# An antibody interface on a phage helix-turn-helix protein

The starting design was an antibody Fv lying across the helices of its target, a helix-turn-helix DNA binding domain protein from unclassified Caudoviricetes.

Starting design: VH: EVQLVESGGSVVQPGRALRLSCAASGIFFRVQIFYWVRQAPGKGLEWLGYIEAIGDKTYYADSVKGRFTISRDNSKNTLYLQMNSLRIEDTAVYYCAKFKFDVEDGFRYLDVWGQGTTVTVSS VL: QSVLTQPRSVSGSPGQSVTISCTGTSSDIGDDNYVSWYQQHPGKAPKFMIYDDNYRASGVPDRFSGSKSGNTASLIISGLQAEDEADYYCSSNKGLKTSVFGGGTQLTVL

Target: MKSTGETISQTVENLLAIRVSEDRESLAGSTVRKVYTKKLSELADHLGVSDAYLPRKIKAGSWDAKEIDQLADFFEMWPGDFVPGPGDEKME

Folding the sequences together gives this model.
Amino acid sequence: MKSTGETISQTVENLLAIRVSEDRESLAGSTVRKVYTKKLSELADHLGVSDAYLPRKIKAGSWDAKEIDQLADFFEMWPGDFVPGPGDEKME
Amino acid sequence: EVQLVESGGSVVQPGRALRLSCAASGIFFRVQIFYWVRQAPGKGLEWLGYIEAIGDKTYYADSVKGRFTISRDNSKNTLYLQMNSLRIEDTAVYYCAKFKFDVEDGFRYLDVWGQGTTVTVSS
Amino acid sequence: QSVLTQPRSVSGSPGQSVTISCTGTSSDIGDDNYVSWYQQHPGKAPKFMIYDDNYRASGVPDRFSGSKSGNTASLIISGLQAEDEADYYCSSNKGLKTSVFGGGTQLTVL
Repeated sequence: MKSTGETISQTVENLLAIRVSEDRESLAGSTVRKVYTKKLSELADHLGVSDAYLPRKIKAGSWDAKEIDQLADFFEMWPGDFVPGPGDEKME
Repeated sequence: EVQLVESGGSVVQPGRALRLSCAASGIFFRVQIFYWVRQAPGKGLEWLGYIEAIGDKTYYADSVKGRFTISRDNSKNTLYLQMNSLRIEDTAVYYCAKFKFDVEDGFRYLDVWGQGTTVTVSS
Repeated sequence: QSVLTQPRSVSGSPGQSVTISCTGTSSDIGDDNYVSWYQQHPGKAPKFMIYDDNYRASGVPDRFSGSKSGNTASLIISGLQAEDEADYYCSSNKGLKTSVFGGGTQLTVL
């Protein structure tokens, strides 16, 4: 069974993939890697962590309530969108 | 364990409609990105389209755009493919697959596939 | 749309090595894009095997490896075994909308 933190991290990964795809479509001449690197840096700045640390933080799944609020703000979503609730199946 | 199970494949005549289902388990369904991929007999894999996390935003390959619709019901953990105006060339095994994004390097791949459901379009 | 070119078939004997190539344009495969590989046994669903050179899915033995040079990605299978007989597909993902599969390669183990 995956922890709640790992579930949040998978949500972040999927949302990053979406934002990268959208930005790639609007940025002529950029590769997907360059667009991704920029988006990751923007999220790192938003969370107040270094660019180098952010991928390890996501992999570790270590999220507190303040950080979940920051994620929701960054992705323009609700904090509840990141956490399984009633009617959601737990990740394994 | 994450599992995807397709259903609804059958034999239908050209011009008819058919809806395929993909039941998901072991995942937080509403935040996942899902793809539909098909494989005609003796042929390779053909990407059909996908649906984004959380919302209903969808994208399609030119070969099916306007005829196929991808949707999901988050309350049932189920992904759908609505196929209208079916043609003989739509005969294939249809797979649903889950997208995976590896944040460390930006890797993107389809990490979990269903077993497939067979659609045969013949007169 | 981009086309990823794979040989139609390759063959090898048990214990040998085979290489399956996947060639595209620089925008499809070049240094900024990576390639994933899928295995499909007859009558079965595709299975993700390896991303790039050594990011293997759980349970995939280390005799499966990848490489990339210029616009060509390669899947390398060493110590070939009978169960490796399958179809293999490469895929290049530049973004959600630009995913593409190669035409597939049938591997025969003689």

Numbering runs sequentially along each chain. Antibody residues are marked VH or VL, and unmarked residues belong to the target.

VH Phe28 and VH Arg30 lay beside Asp88, while VH Ile33, VH Phe99 and VH Phe101 covered the helix spanning Glu13 to Ile18. The VL loops reached Ser21, Glu25, Thr31 and Arg33. All structures and outcomes here were predicted by modelling, and none was tested experimentally.

## CDR-H1 and CDR-L1

The first mutant paired VH I33V with VL Y34D. The isoleucine had rested on Asn14 and Ile18, and the tyrosine had hydrogen-bonded to Arg33. The mutant ranked worse. Valine retained only Ile18 and aspartate found no steady partner, so either loss could have mattered.

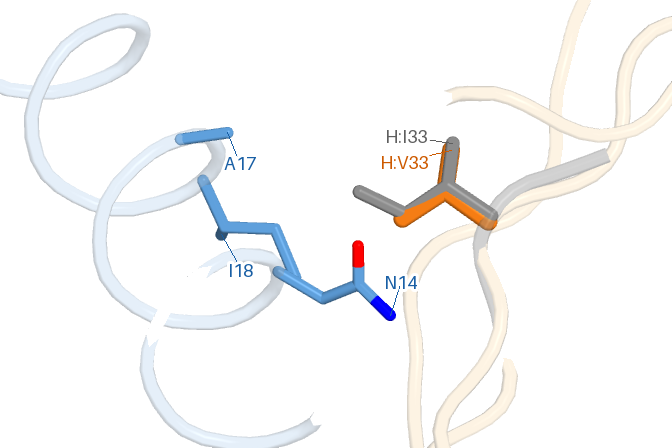
VH I33V beside Asn14 and Ile18, with the old side chain gray, the new one orange and target residues blue. The close-ups each come from a single predicted structure, whose polar contacts are dashed; the description keeps to bonds found in a majority of the models.

VH G26Y and VH I27L replaced a glycine whose backbone bonded to Glu89 and an isoleucine that grazed Glu89 and Met91. The ranking hardly moved. Tyrosine lay against Glu92, perhaps offsetting the lost hydrogen bonds to Glu89.

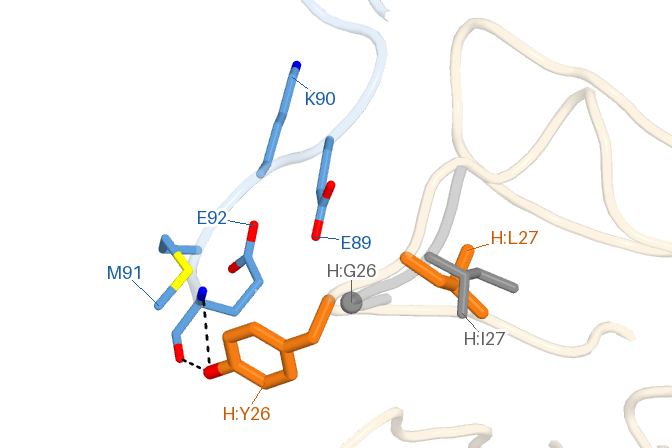
VH G26Y and VH I27L near Glu89, Met91 and Glu92.

VH G26D, VH I27A and VH F28D altered the same loop, including the ring contacting Thr7, Val83, Pro84 and Asp88; VL K97R changed Glu25's salt-bridge partner. The modelled interaction got weaker. Arginine kept that bridge, and VH Asp28 bonded to Lys2 and Thr7 but left Val83 and Pro84. Added negative charge may have suited this acidic neighborhood poorly.

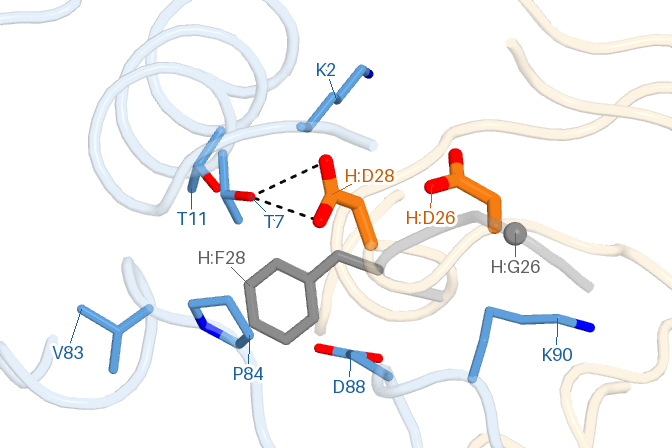
VH F28D and VH G26D near Lys2, Thr7, Pro84 and Asp88.

VL N33V and VL Y55K changed residues with no steady target contacts. The calculation favored this mutant, which became the parent. The valine backbone hydrogen-bonded to Arg33, the lysine stayed unengaged, and CDR-H3 gained contacts with Glu13 and Lys59. The benefit may have come indirectly, through loop positioning.

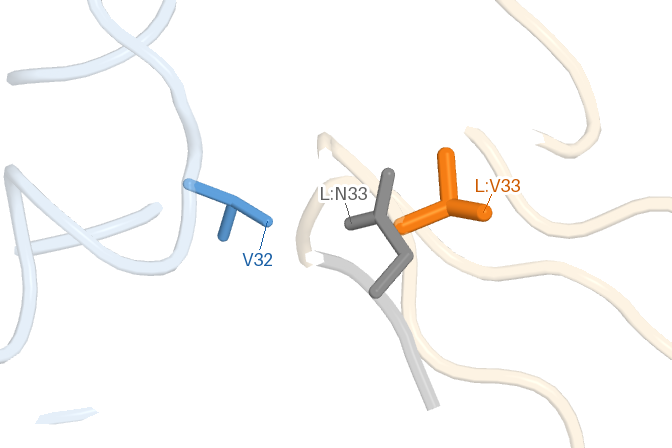
VL N33V beside Val32.

## The central helix and its flanks

Next came VH I27A, VH F28L, VL Y34V and VL L96F. In the parent, VH Ile27 grazed Glu89 and Met91; VH Phe28 touched Thr7, Pro84, Asp88 and Met91; VL Tyr34 covered Val32, Arg33 and Tyr36; and VL Leu96 met Ala17, Ile18 and Ser21. The modelled interface deteriorated sharply. VL Phe96 kept the same partners, but VH Leu28 and VL Val34 reached fewer. Losing two rings together may have been costly, though crowding by the new phenylalanine was also possible.

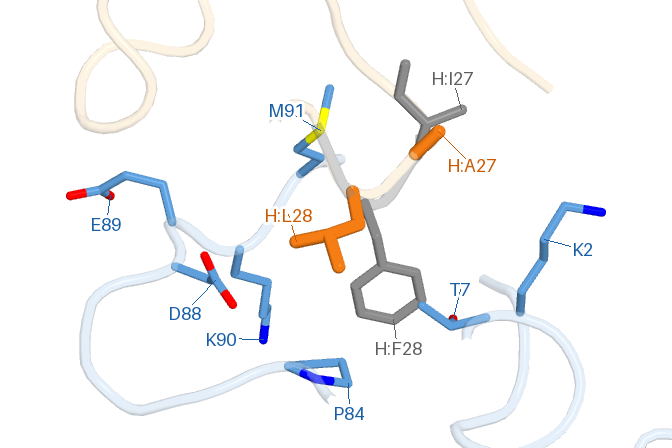
VH F28L and VH I27A near Thr7, Pro84, Asp88 and Met91.

VH Y50N, VH I54H, VH K100Y and VL L96I altered, respectively, a faint Ser21 contact, packing against Met77 and Asp81, a Glu13 salt bridge, and the leucine on the central helix. The set was computed to be unfavorable. VH His54 and VL Ile96 kept their neighbors, while VH Tyr100 bonded to Lys59 instead of Glu13. The lost charge pair was one plausible cause.

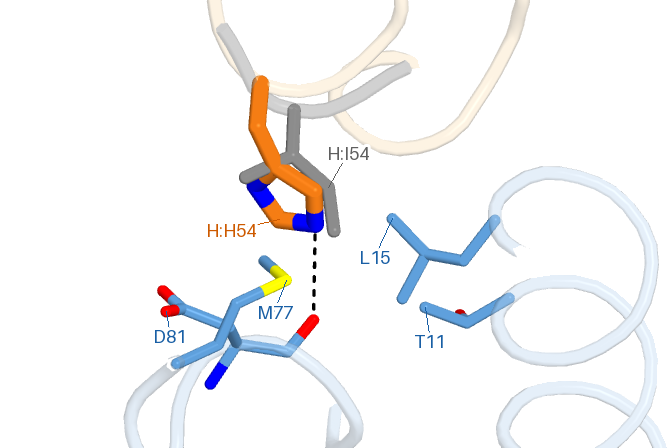
VH I54H beside Met77 and Asp81.

VH F99L and VL K97R replaced the ring on Ala17 and the lysine paired with Glu25. This mutant ranked worse than the parent. Arginine preserved the salt bridge, but leucine only brushed Asn14 and Ala17, suggesting that it filled the space less well.

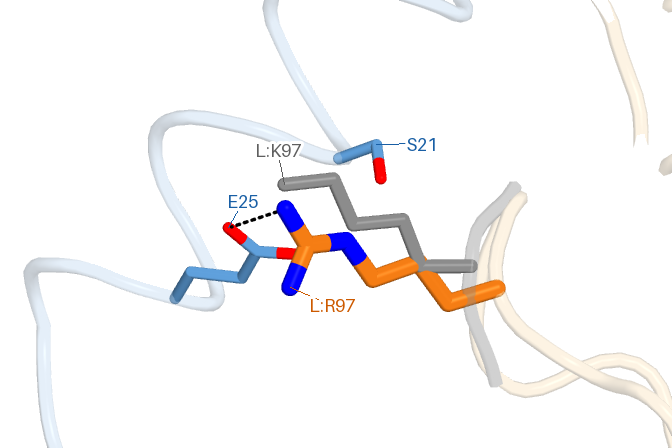
VL K97R beside Ser21 and Glu25.

Another mutant combined VH F28Y, VH G55E, VH E104D and VL V33E. VH Phe28 had occupied the Thr7 patch, VH Gly55 had lacked steady contacts, VH Glu104 had met Pro55 and Lys59, and the VL Val33 backbone had bonded to Arg33. The modelled interaction got stronger, making this the new parent. VH Tyr28 exchanged Met91 for Val83, VH Glu55 reached Met77, and VH Asp104 kept a salt bridge to Lys59. VL Glu33 touched Thr31 and paired with Arg24, a likely contributor, although no mutation was isolated.

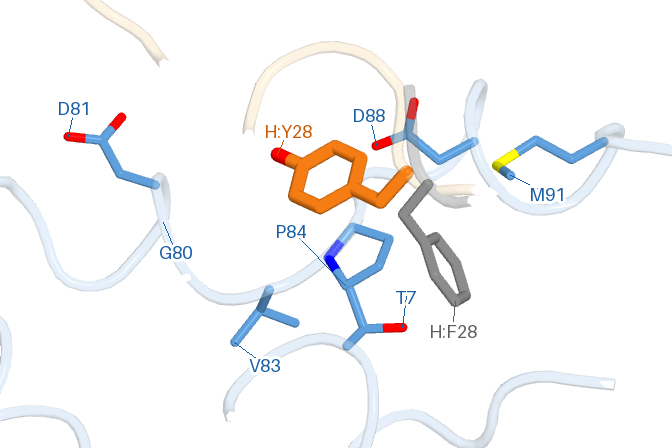
VH F28Y among Thr7, Val83, Pro84 and Asp88.

## CDR-L3 and the Thr7 patch

VL N93H and VL G95S changed residues that skimmed Val32 and, for the glycine, Ser21. The calculation showed no clear preference, so the parent stayed. Serine settled against Ser21 while VH Arg108 left Val32, possibly an even trade.

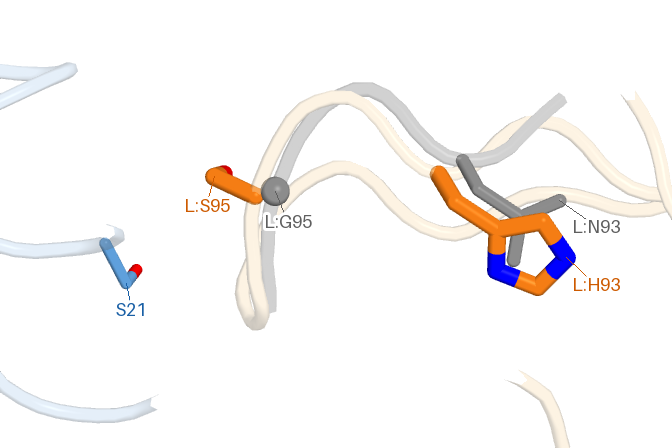
VL G95S and VL N93H with Ser21.

VH Y28T, VH I54H, VH D104W and VL N93L replaced the ring on the Thr7 patch, an isoleucine against Leu15, Met77 and Asp81, Lys59's acidic partner, and the asparagine near Val32. They were disfavored by the calculation. Threonine bonded to Thr7 but lost Val83 and Pro84, and histidine retained only Met77. Tryptophan spread over Pro55, Arg56 and Lys59, apparently without repaying the lost salt bridge and packing.

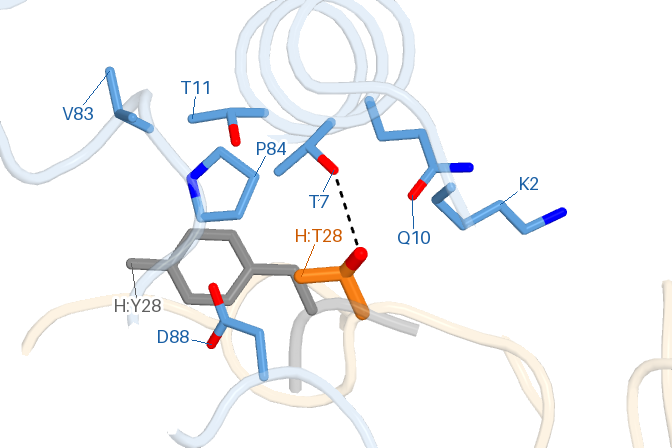
VH Y28T near Thr7, Val83, Pro84 and Asp88.

Among the sites of VH I27M, VH D105Y, VL Y34N and VL G95V, only VL Tyr34 had made firm contact, with Val32 and Arg33. The mutant ranked level with the parent. Asparagine disengaged, but valine nestled among Ala17, Val20, Ser21 and Val32, where nonpolar packing may have compensated.

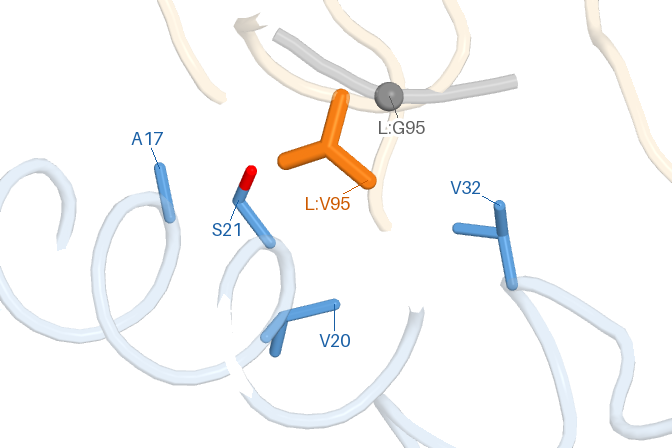
VL G95V among Ala17, Val20, Ser21 and Val32.

VH G26Y, VH Y28S, VL N93H and VL G95L changed the ring on the Thr7 patch and three residues with only glancing contacts. The modelled interaction was about as strong as before. Serine hydrogen-bonded to Thr7, VH Tyr26 reached Met91, and VL Leu95 met Ser21 and Arg24. The ring at VH position 28 thus appeared dispensable in this company.

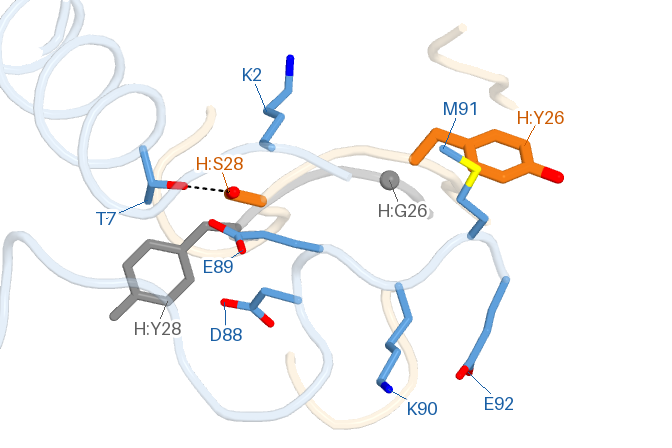
VH Y28S and VH G26Y near Thr7, Asp88 and Met91.

## Around Ile18 and Val32

VH I33P, VH F101Y, VH D105N and VL Y34Q followed. The isoleucine had covered Asn14 and Ile18; the phenylalanine, Glu13, Leu16, Ala17 and Tyr36; and the tyrosine, Val32 and Arg33. The aspartate had grazed Arg33 and Tyr36. The mutant ranked far worse. VH Tyr101 kept the same partners, but glutamine disengaged, and both proline and VL Leu96 missed Ile18. Uncovering that hydrophobic side chain probably hurt, and proline may have distorted the loop.

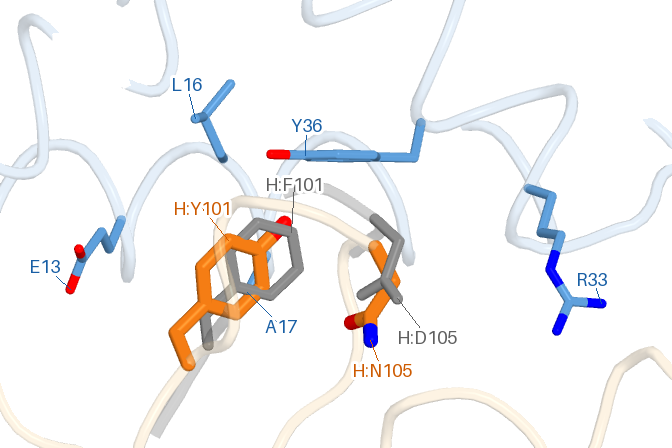
VH F101Y and VH D105N near Glu13, Ala17, Arg33 and Tyr36.

VL Y34L and VL L96H replaced the ring on Val32 and Arg33 and the leucine on Ile18 and Ser21. The pair was computed to be roughly neutral. Both new residues made only faint contact, but VH Arg108 gained hydrogen bonds to Ala17 and Ser21, perhaps making up the difference.

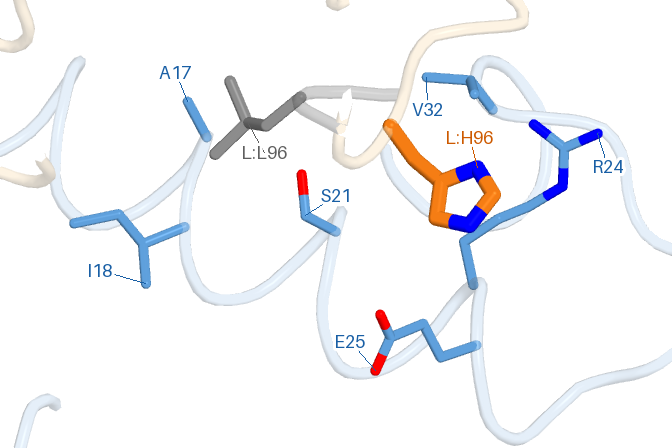
VL L96H near Ile18, Ser21, Arg24 and Glu25.

VH D104E and VL E33D resized the acids paired with Lys59 and Arg24, alongside VH R108W at a Val32 contact and VL D31G at an unengaged position. The ranking was essentially unchanged. Tryptophan found no steady partner, but both salt bridges survived, suggesting that charge mattered more than length.

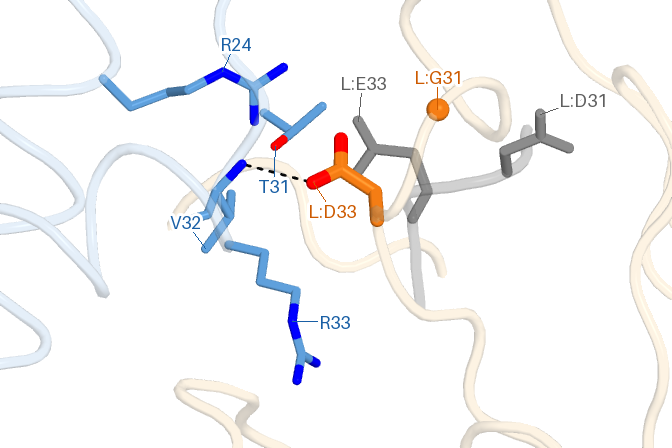
VL E33D and VL D31G near Arg24, Thr31 and Val32.

## CDR-H1 and the Arg24 edge

VH Y28S, VH I33S, VH G106Y and VL E33H changed the ring on the Thr7 patch, the isoleucine on Ile18, a glycine skimming Val32 and Tyr36, and Arg24's partner. The modelled interaction got much weaker. VH Tyr106 covered Val20, Val32 and Tyr36, but VH Ser33 lost Ile18 and histidine lost the salt bridge. Since VH Y28S had been tolerated earlier, these two losses were likelier causes.

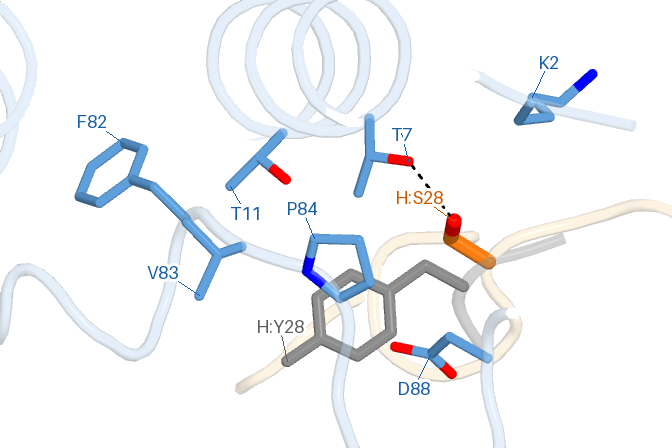
VH Y28S near Thr7, Val83 and Pro84.

VH Y28I, VH R108Y, VL D32Y and VL K97R altered contacts with, respectively, the Thr7 patch, Val32, both Thr31 and Arg33, and Glu25. Mutant and parent ranked about equally. Isoleucine met Lys2, Thr7 and Asp88, and arginine held Glu25, while neither tyrosine engaged firmly. The contacts did not clearly explain this tolerance.

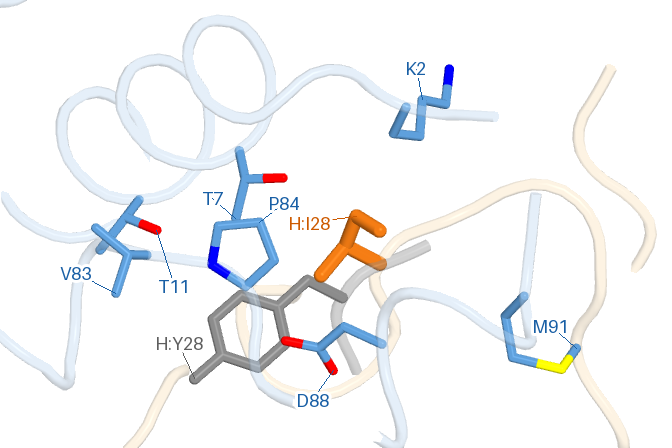
VH Y28I near Lys2, Thr7 and Asp88.

VH Y28V and VH I33R replaced the ring on the Thr7 patch and the isoleucine against Asn14 and Ile18. The modelled interface deteriorated. Valine retained Thr7 and Asp88, whereas arginine only skimmed the helix and missed Ile18. A long, charged side chain probably fitted poorly there.

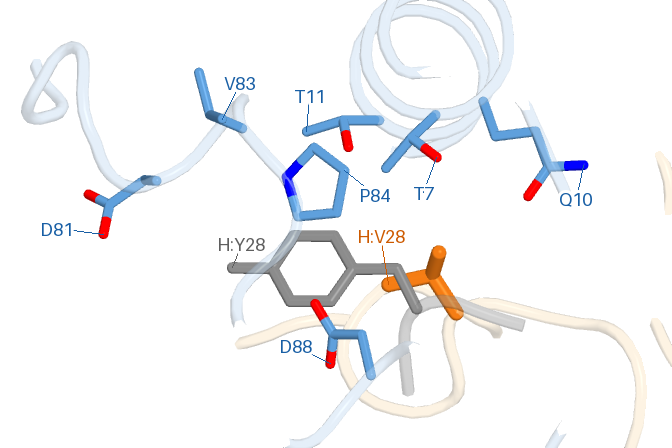
VH Y28V near Thr7, Pro84 and Asp88.

## What the target wanted

The best design carried VH F28Y, VH G55E, VH E104D, VL N33E and VL Y55K relative to the start.

Final design: VH: EVQLVESGGSVVQPGRALRLSCAASGIYFRVQIFYWVRQAPGKGLEWLGYIEAIEDKTYYADSVKGRFTISRDNSKNTLYLQMNSLRIEDTAVYYCAKFKFDVDDGFRYLDVWGQGTTVTVSS VL: QSVLTQPRSVSGSPGQSVTISCTGTSSDIGDDEYVSWYQQHPGKAPKFMIYDDNKRASGVPDRFSGSKSGNTASLIISGLQAEDEADYYCSSNKGLKTSVFGGGTQLTVL

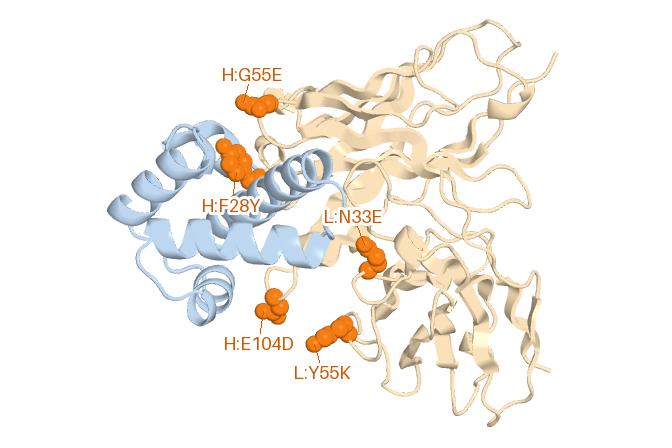
The final complex, with the target pale blue, the antibody pale orange and side chains differing from the start as orange spheres.

Because mutations always came in groups, preferences at single positions remained inferences. The predictions favored hydrophobic cover of the central helix by VH Ile33 and VH Phe99, with VH Phe101 alongside and VH Ile54 against Met77. Around this core they favored complementary charges: acids at VL position 33 for Arg24 and VH position 104 for Lys59, and bases at VH position 100 for Glu13 and VL position 97 for Glu25.

Aromatic rings at VH position 28 and VL position 34 provided packing but were replaceable in some combinations. Extra contacts from VH position 26 or VL position 95 brought no net gain. The predictions argued against adding acids around VH position 28, giving up the Glu13, Arg24 or Lys59 charge pairs and, most consistently, replacing VH Ile33 with anything that loosened its hold on Asn14 and Ile18.